Student: The starting design is a nanobody against a DUF1330 domain-containing protein from Novosphingobium.

Nanobody: EVQLVESGGGLVQAGGFLRLSCELRGSTFDGAFVAWFRQAPGKEREFVAGMLLGPIDVEFVKGRFTISRDNAKSTVYLQMSSLKPEDTAIYFCARGRRGRMTFLAETFKYWGRGTQVTVSS

Target: MASYVLSMMNKHDLAKYGEYMAQGFVSLEGLPFEVVVGENLETLEGTAPGSSVVLMKFPDKDAAMKWYRSEAYQKAIPIRHQAAETIFAVHFTDDQ

A model of the two together, with the target as the first chain:
Amino acid sequence: MASYVLSMMNKHDLAKYGEYMAQGFVSLEGLPFEVVVGENLETLEGTAPGSSVVLMKFPDKDAAMKWYRSEAYQKAIPIRHQAAETIFAVHFTDDQ
Amino acid sequence: EVQLVESGGGLVQAGGFLRLSCELRGSTFDGAFVAWFRQAPGKEREFVAGMLLGPIDVEFVKGRFTISRDNAKSTVYLQMSSLKPEDTAIYFCARGRRGRMTFLAETFKYWGRGTQVTVSS
């Protein structure tokens, strides 16, 4: 059962966003994860409230929450907020 | 066609230093996610370090090794220091698609042939 973290944002400082990514990477050490980044979104239906989307996949909820709640990631969050306006960040599972 | 050519492997004493090179051919560097993996006998390939190449490079490093690049030569380096016998493995360079980053070996399409690193005690 995989866990996902989906976020949408508007990035306004790419250099600072790079700092966020580098700072937060330590929290992912030893975790099998995958990140898909979407930019230059094409709206097919409705209104997209942001211009960047990030989908992360983890093997389970414990891994996703361990990452999100880690000291390394929590220290990186203020840097992300300086670099981008967060529209949302949510967790879900593919539990049937 | 995208090609990855590793070099710089060899035999080195414990505590030593080695720099691996990965030359990227047949594509632009911008937007690529380049990663180093290693595989010891009987084990799965494991992520060592990665770099998202772009206007600003972002490094993804686990442990003692570092990663860098030289745009003039279209080359990404893995700088290995304080080497231990446990670091003995075949080291592979891999390239991912723009907009996708991962530590999972099975998601990479483009691989080099690998370079052997042997660390003697």

How does it sit?

Tutor: All structures and binding effects here are predictions, not experimental results. With each chain numbered sequentially, the binder's CDR3 runs along a target strand, Gly99 and Met101 making backbone hydrogen bonds to the target's Val37 and Val35. Binder Arg100 forms a salt bridge with target Glu34. Ile56 and Val58 in CDR2, with framework Phe47 and Phe60, cover the target's helical surface from Leu14 to Phe25, while framework Lys62 meets target Glu29.

Student: Round 1 makes the binder substitutions V58A, R100P and T102M. Val58 touches the target's Met21 and Ala22, Arg100 its Glu34 and Val36, and Thr102 grazes its Phe33 and Glu34. What happens?

Tutor: Predicted affinity falls relative to the parent, meaning the best design so far. No reliable pose emerges. Proline might disturb the strand pairing, but the three effects cannot be separated.

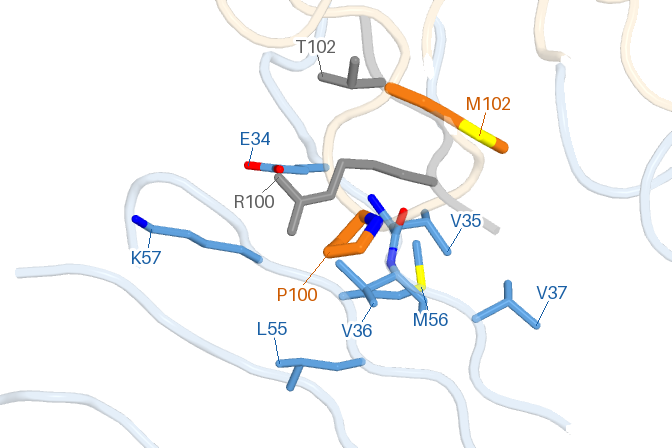
R100P and T102M are overlaid on the parent's pose near target Glu34 to Val37, with old side chains gray, new ones orange and target residues blue. These views use one predicted model apiece and draw its polar contacts as dashes; some don't hold up in repeat predictions, and the text doesn't count them.

Student: Round 2 tries L104R, where leucine rests against the target's loop residue Pro32.

Tutor: Predicted affinity is about the same, so the parent stays. Arginine only brushes target Phe33, suggesting that the Pro32 contact contributes little.

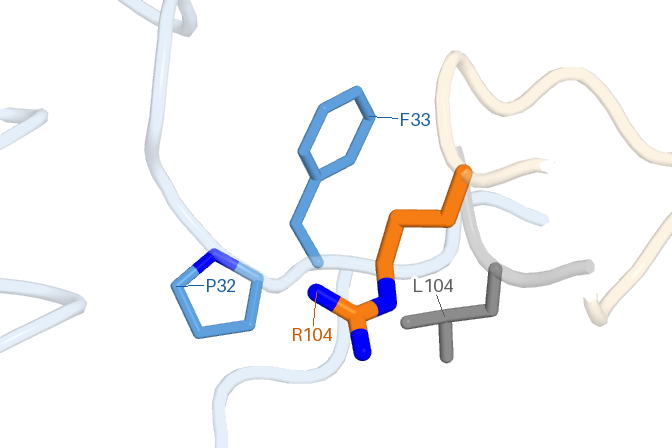
L104R is shown beside target Pro32 and Phe33.

Student: And L104V in round 3, shortening that same side chain?

Tutor: Again the predicted effect is neutral, and leucine stays. Valine lightly touches target Pro32 and Phe33, while binder Thr107 gains contact with target Glu34. Position 104 seems tolerant.

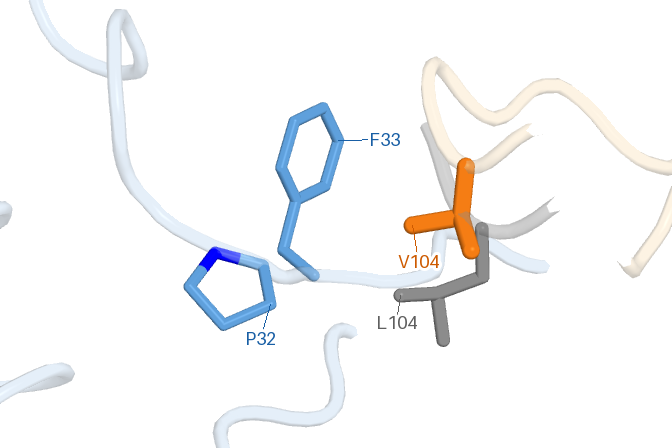
L104V is shown with target Pro32 and Phe33.

Student: Round 4 is M101F. Besides its backbone bond, methionine lies against target Met21 and Val35.

Tutor: This is predicted to improve binding and becomes the parent. Phenylalanine keeps those interactions and adds target Phe25 and Phe33, so its ring probably fills the hydrophobic space between helix and strand more fully. Binder Lys62 also gains a salt bridge to target Glu29.

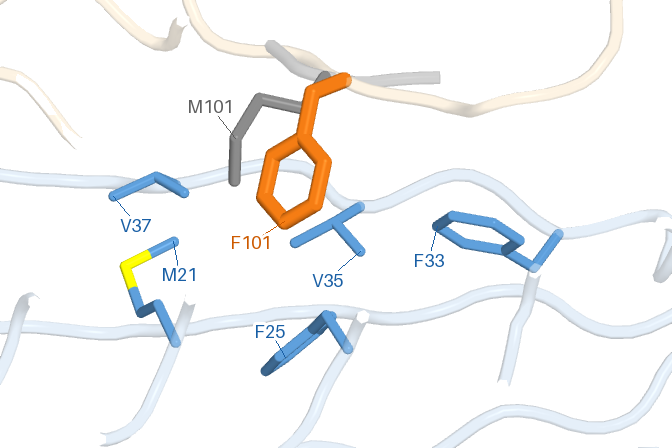
M101F appears among target Met21, Phe25, Phe33 and Val35.

Student: Round 5 combines I56L, G99Y and F101V. Ile56 touches target Leu14 and Ala15, Gly99 pairs with target Val37, and Phe101 occupies that hydrophobic space.

Tutor: The predicted effect is strongly negative, with no dependable pose. Losing the ring may contribute, though either accompanying substitution could too.

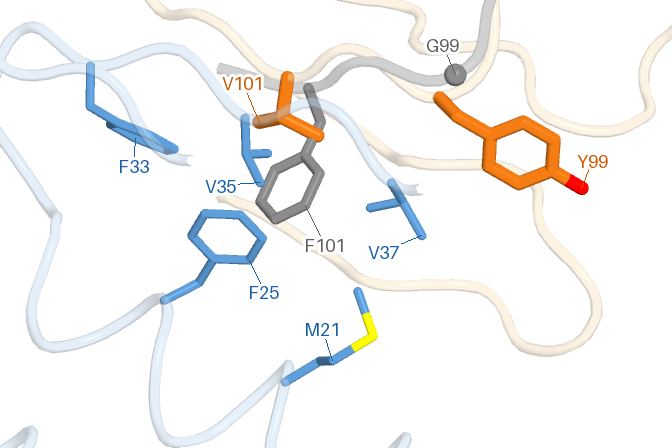
F101V and G99Y appear with target Met21, Phe25, Phe33, Val35 and Val37.

Student: Round 6 makes T107K, at a CDR3 position without steady target contact.

Tutor: It comes out level in the prediction and is not kept. Lysine lies against target Glu34 and forms a salt bridge, whose benefit may be offset by the cost of taking water away from both charges.

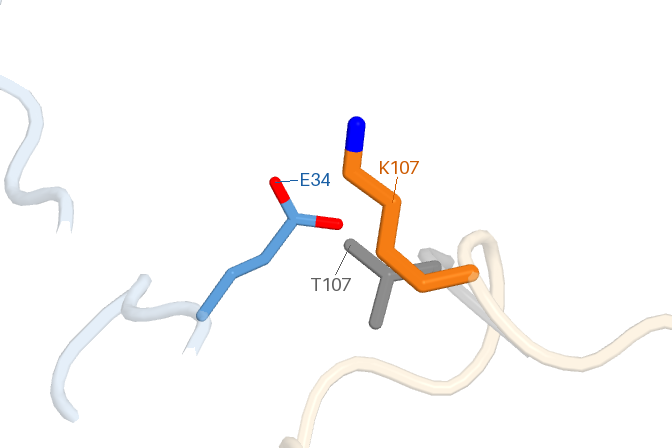
T107K is shown beside target Glu34.

Student: What about T102W in round 7? In this parent, Thr102 hydrogen-bonds to the backbone of target Phe33 and touches the neighbouring Glu34.

Tutor: Predicted affinity falls sharply, and the binder cannot be placed with confidence. Tryptophan removes the hydroxyl and adds bulk, plausibly costing the hydrogen bond and crowding the strand.

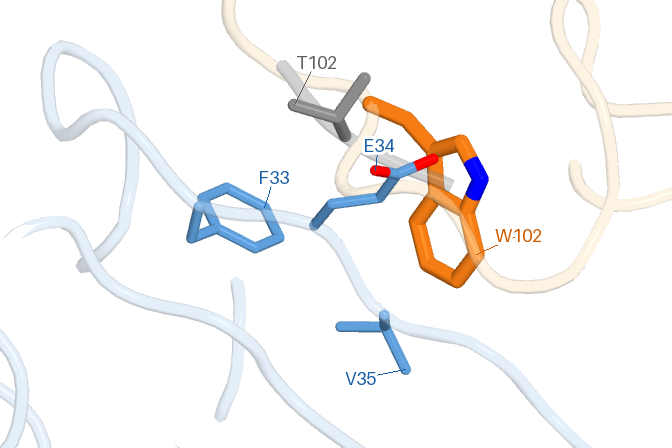
T102W is overlaid on the parent's pose beside target Phe33, Glu34 and Val35.

Student: Round 8 replaces the same threonine through T102Y.

Tutor: That is expected to reduce affinity, and the pose is again uncertain. Tyrosine has a hydroxyl, but probably holds it too far out to stand in for threonine's.

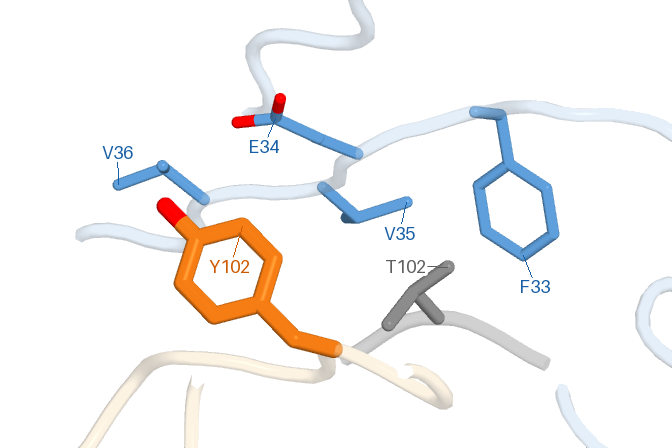
T102Y appears alongside target Phe33 to Val36.

Student: Round 9 is R100K. Arginine touches target Val36 and Glu34, forming a salt bridge with the latter.

Tutor: The variant comes out behind in the prediction. Lysine retains only the Val36 contact. Positive charge alone seems insufficient, perhaps because arginine's longer reach and flat end let it engage Glu34.

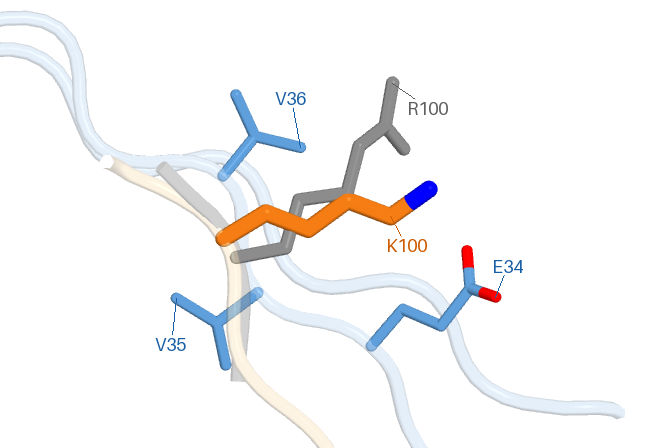
R100K is shown with target Glu34, Val35 and Val36.

Student: Round 10 combines V58I, G99E and R100Q. Val58 meets the target's Gly18, Met21 and Ala22, Gly99 its Val37, and Arg100 its Glu34 and Val36.

Tutor: Together they are predicted to impair binding. Glu99 preserves the backbone bond, but Ile58 loses target Ala22 and Gln100 loses target Glu34. Either loss could matter.

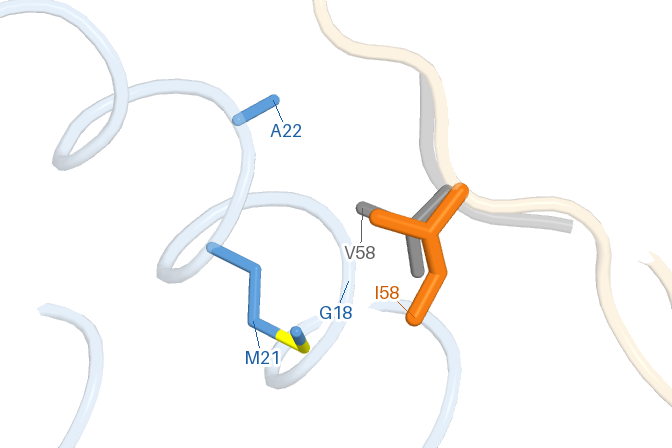
V58I is shown against target Gly18, Met21 and Ala22.

Student: Round 11 brings L52R, F101P and T102D. Leu52 in CDR2 touches target Met21, while Phe101 and Thr102 hydrogen-bond to the target backbone at Val35 and Phe33.

Tutor: Predicted affinity falls steeply, leaving no trustworthy pose. Proline lacks the backbone NH used in strand pairing, and two charges arrive near hydrophobic surface. Any of these might be responsible.

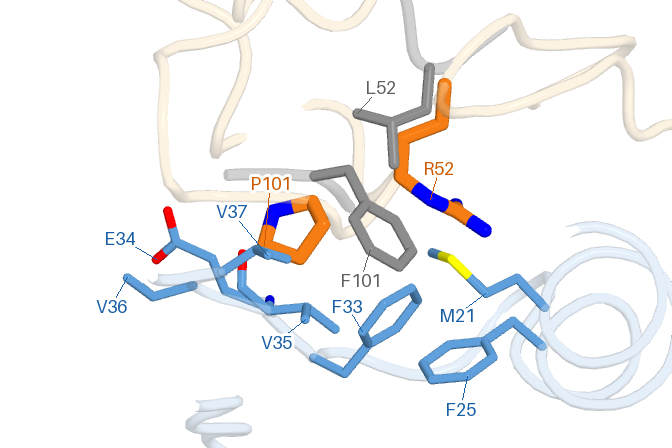
F101P and L52R are overlaid on the parent's pose near target Met21, Phe25 and Phe33 to Val37.

Student: Round 12 tries R100T, again replacing the arginine that spans target Glu34 and Val36.

Tutor: The predicted effect is negative. Like lysine and glutamine, threonine keeps Val36 and loses Glu34, supporting the idea that reaching both matters.

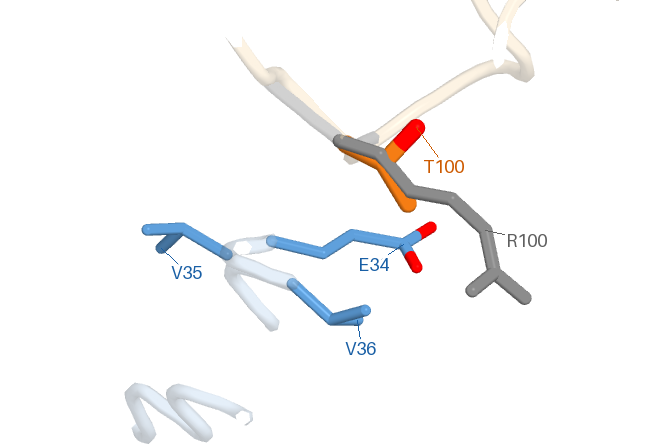
R100T appears beside target Glu34, Val35 and Val36.

Student: Round 13 is V58T, where valine sits against target Gly18, Met21 and Ala22.

Tutor: It is expected to reduce affinity. Threonine keeps only Met21. It resembles valine in shape, so its polar hydroxyl is probably a poor match for this nonpolar helix face.

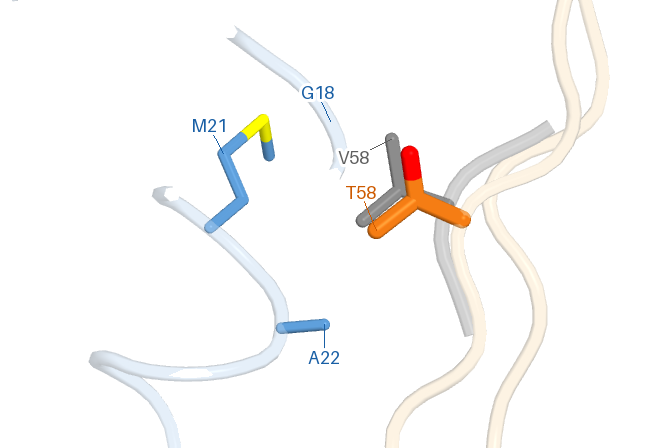
V58T appears with target Gly18, Met21 and Ala22.

Student: Round 14 joins V58L, F103P and T107K. Val58 covers that helix face, Phe103 touches target Phe25, Leu28, Glu29 and Phe33, and Thr107 has no steady partner.

Tutor: The combination comes out ahead in the prediction, and all three enter the parent. Leu58 touches target Gly18 and Met21, Pro103 keeps only target Phe33, and Lys107 forms a salt bridge with target Glu34. Binder Lys62 and Arg100 lose their salt bridges. These contacts do not readily explain the gain, and T107K alone is neutral in the earlier parent.

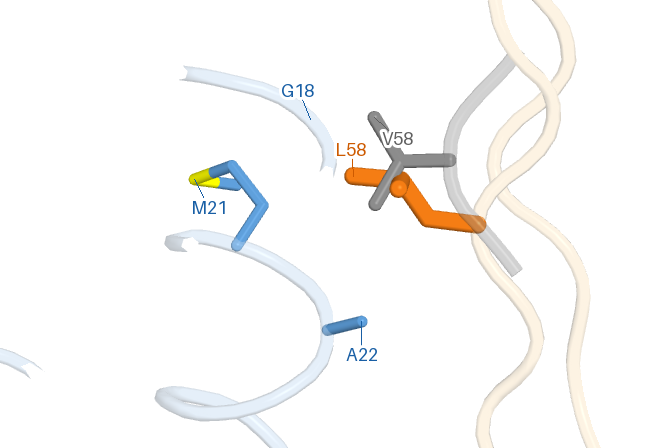
V58L is shown beside target Gly18, Met21 and Ala22.

Student: Round 15 tests F101V alone. The ring now contacts target Met21, Phe33 and Val35.

Tutor: Predicted affinity falls. The backbone bond to Val35 survives but the side-chain packing disappears, presumably because valine is too short.

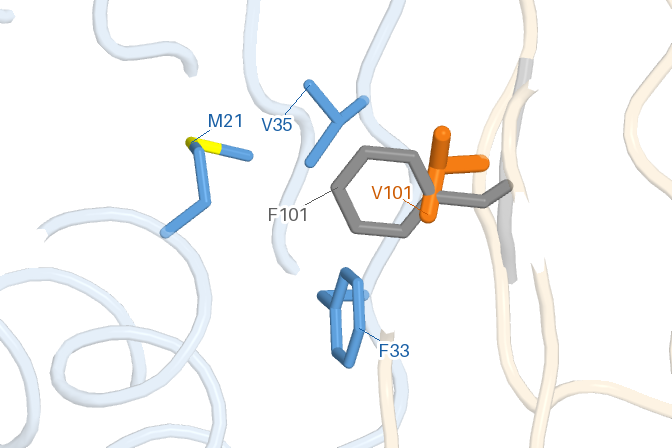
F101V is shown among target Met21, Phe33 and Val35.

Student: How does F101L fare in round 16, replacing the same ring?

Tutor: It is predicted to impair binding too. Leucine also keeps just the backbone bond, suggesting that hydrophobicity needs sufficient reach and a suitable shape here.

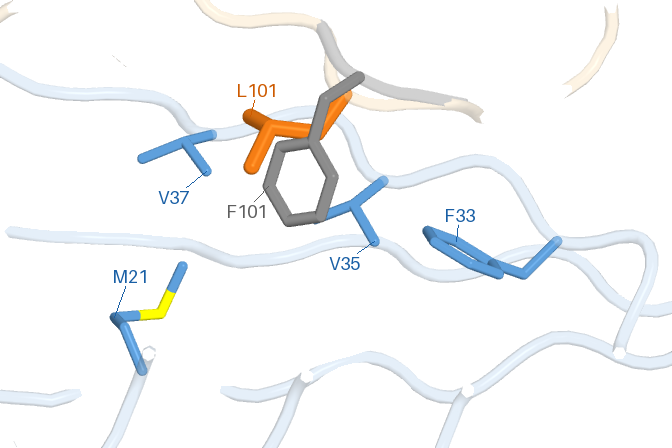
F101L appears with target Met21, Phe33, Val35 and Val37.

Student: Round 17 makes R100Y. In this parent, arginine touches only target Val36.

Tutor: Predicted affinity rises, and this becomes the parent. Tyrosine keeps Val36, lies against target Glu34 and hydrogen-bonds to it. A broad ring with a polar tip apparently serves both neighbours without needing a charge.

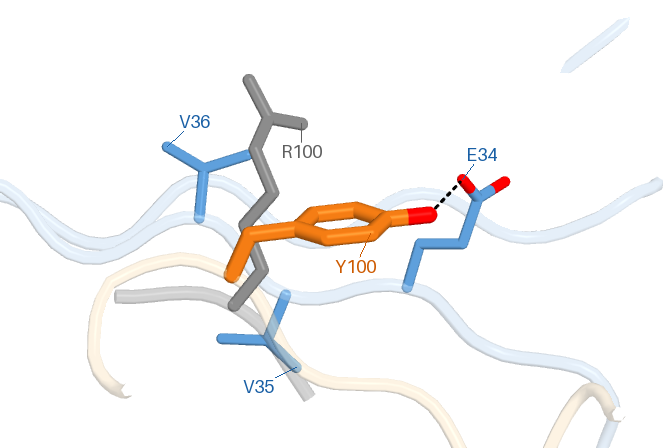
R100Y is shown alongside target Glu34, Val35 and Val36.

Student: Round 18 applies F101L to this parent, where Phe101 touches target Phe33 and Val35.

Tutor: It comes out behind in the prediction. Once more only the backbone bond remains, so the preference for phenylalanine seems to persist beside Tyr100.

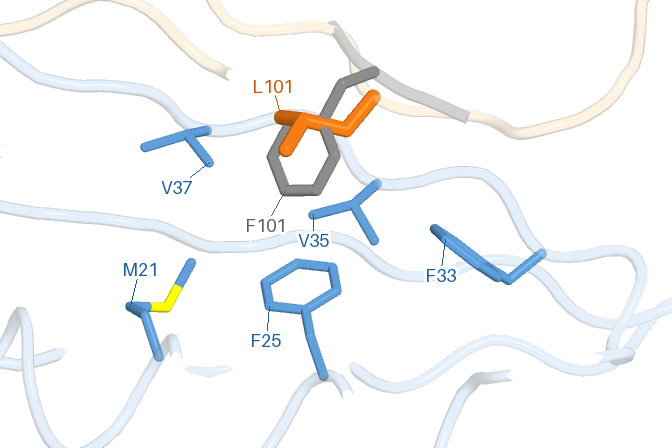
F101L is shown with target Met21, Phe25, Phe33 and Val35.

Student: Round 19 combines G99D, Y100F and L104F. Gly99 pairs with the target's Val37, Tyr100 engages its Glu34 and Val36, and Leu104 touches its Pro32 and Glu34.

Tutor: The predicted effect is strongly negative, and no convincing pose results. Removing tyrosine's hydroxyl and adding negative charge along a strand bearing Glu34 could both hurt, but no substitution is isolated.

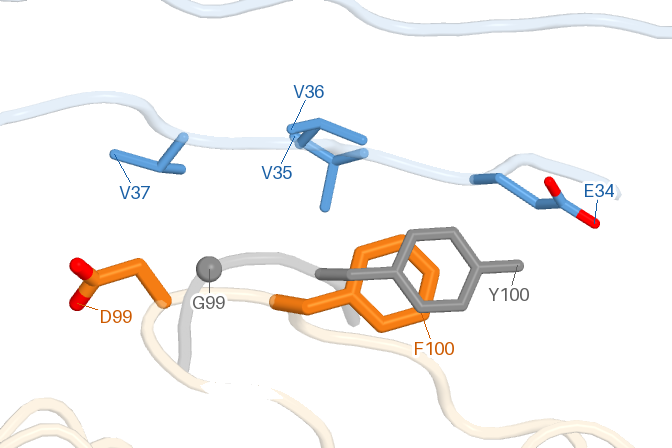
Y100F and G99D appear beside target Glu34 to Val37.

Student: Which design is best overall?

Tutor: The round 17 design, carrying V58L, R100Y, M101F, F103P and T107K. It comes out far ahead of the start in the prediction, with a moderately confident interface.

Its sequence is: EVQLVESGGGLVQAGGFLRLSCELRGSTFDGAFVAWFRQAPGKEREFVAGMLLGPIDLEFVKGRFTISRDNAKSTVYLQMSSLKPEDTAIYFCARGRRGYFTPLAEKFKYWGRGTQVTVSS

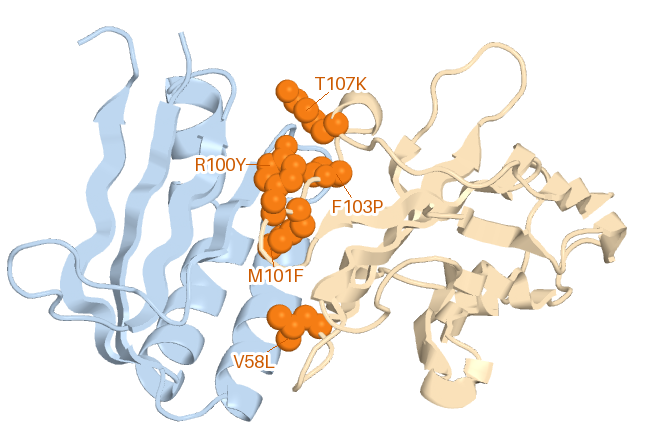
The whole final complex shows the target in pale blue and the binder in pale orange, with side chains that differ from the start as orange spheres.

Student: What does this target want from a binder?

Tutor: The predictions favor a CDR3 whose backbone pairs with target Val35 and Val37 through binder positions 101 and 99. At 101 they favor phenylalanine, reaching the hydrophobic surface around target Phe33 and Val35. At 100 they favor a side chain that engages both target Glu34 and Val36, as tyrosine does, and at 102 a small threonine that hydrogen-bonds to the target backbone.

Around that core, nonpolar binder residues at 47, 56, 58 and 60 cover the helical surface, and Lys62 has a salt bridge to target Glu29 in the final model. Binder Leu58, Pro103 and Lys107 are favored only as a set, while 104 tolerates arginine or valine. The predictions argue against valine or leucine at 101, bulky aromatics at 102, threonine at 58, and substitutions at 100 that give up target Glu34.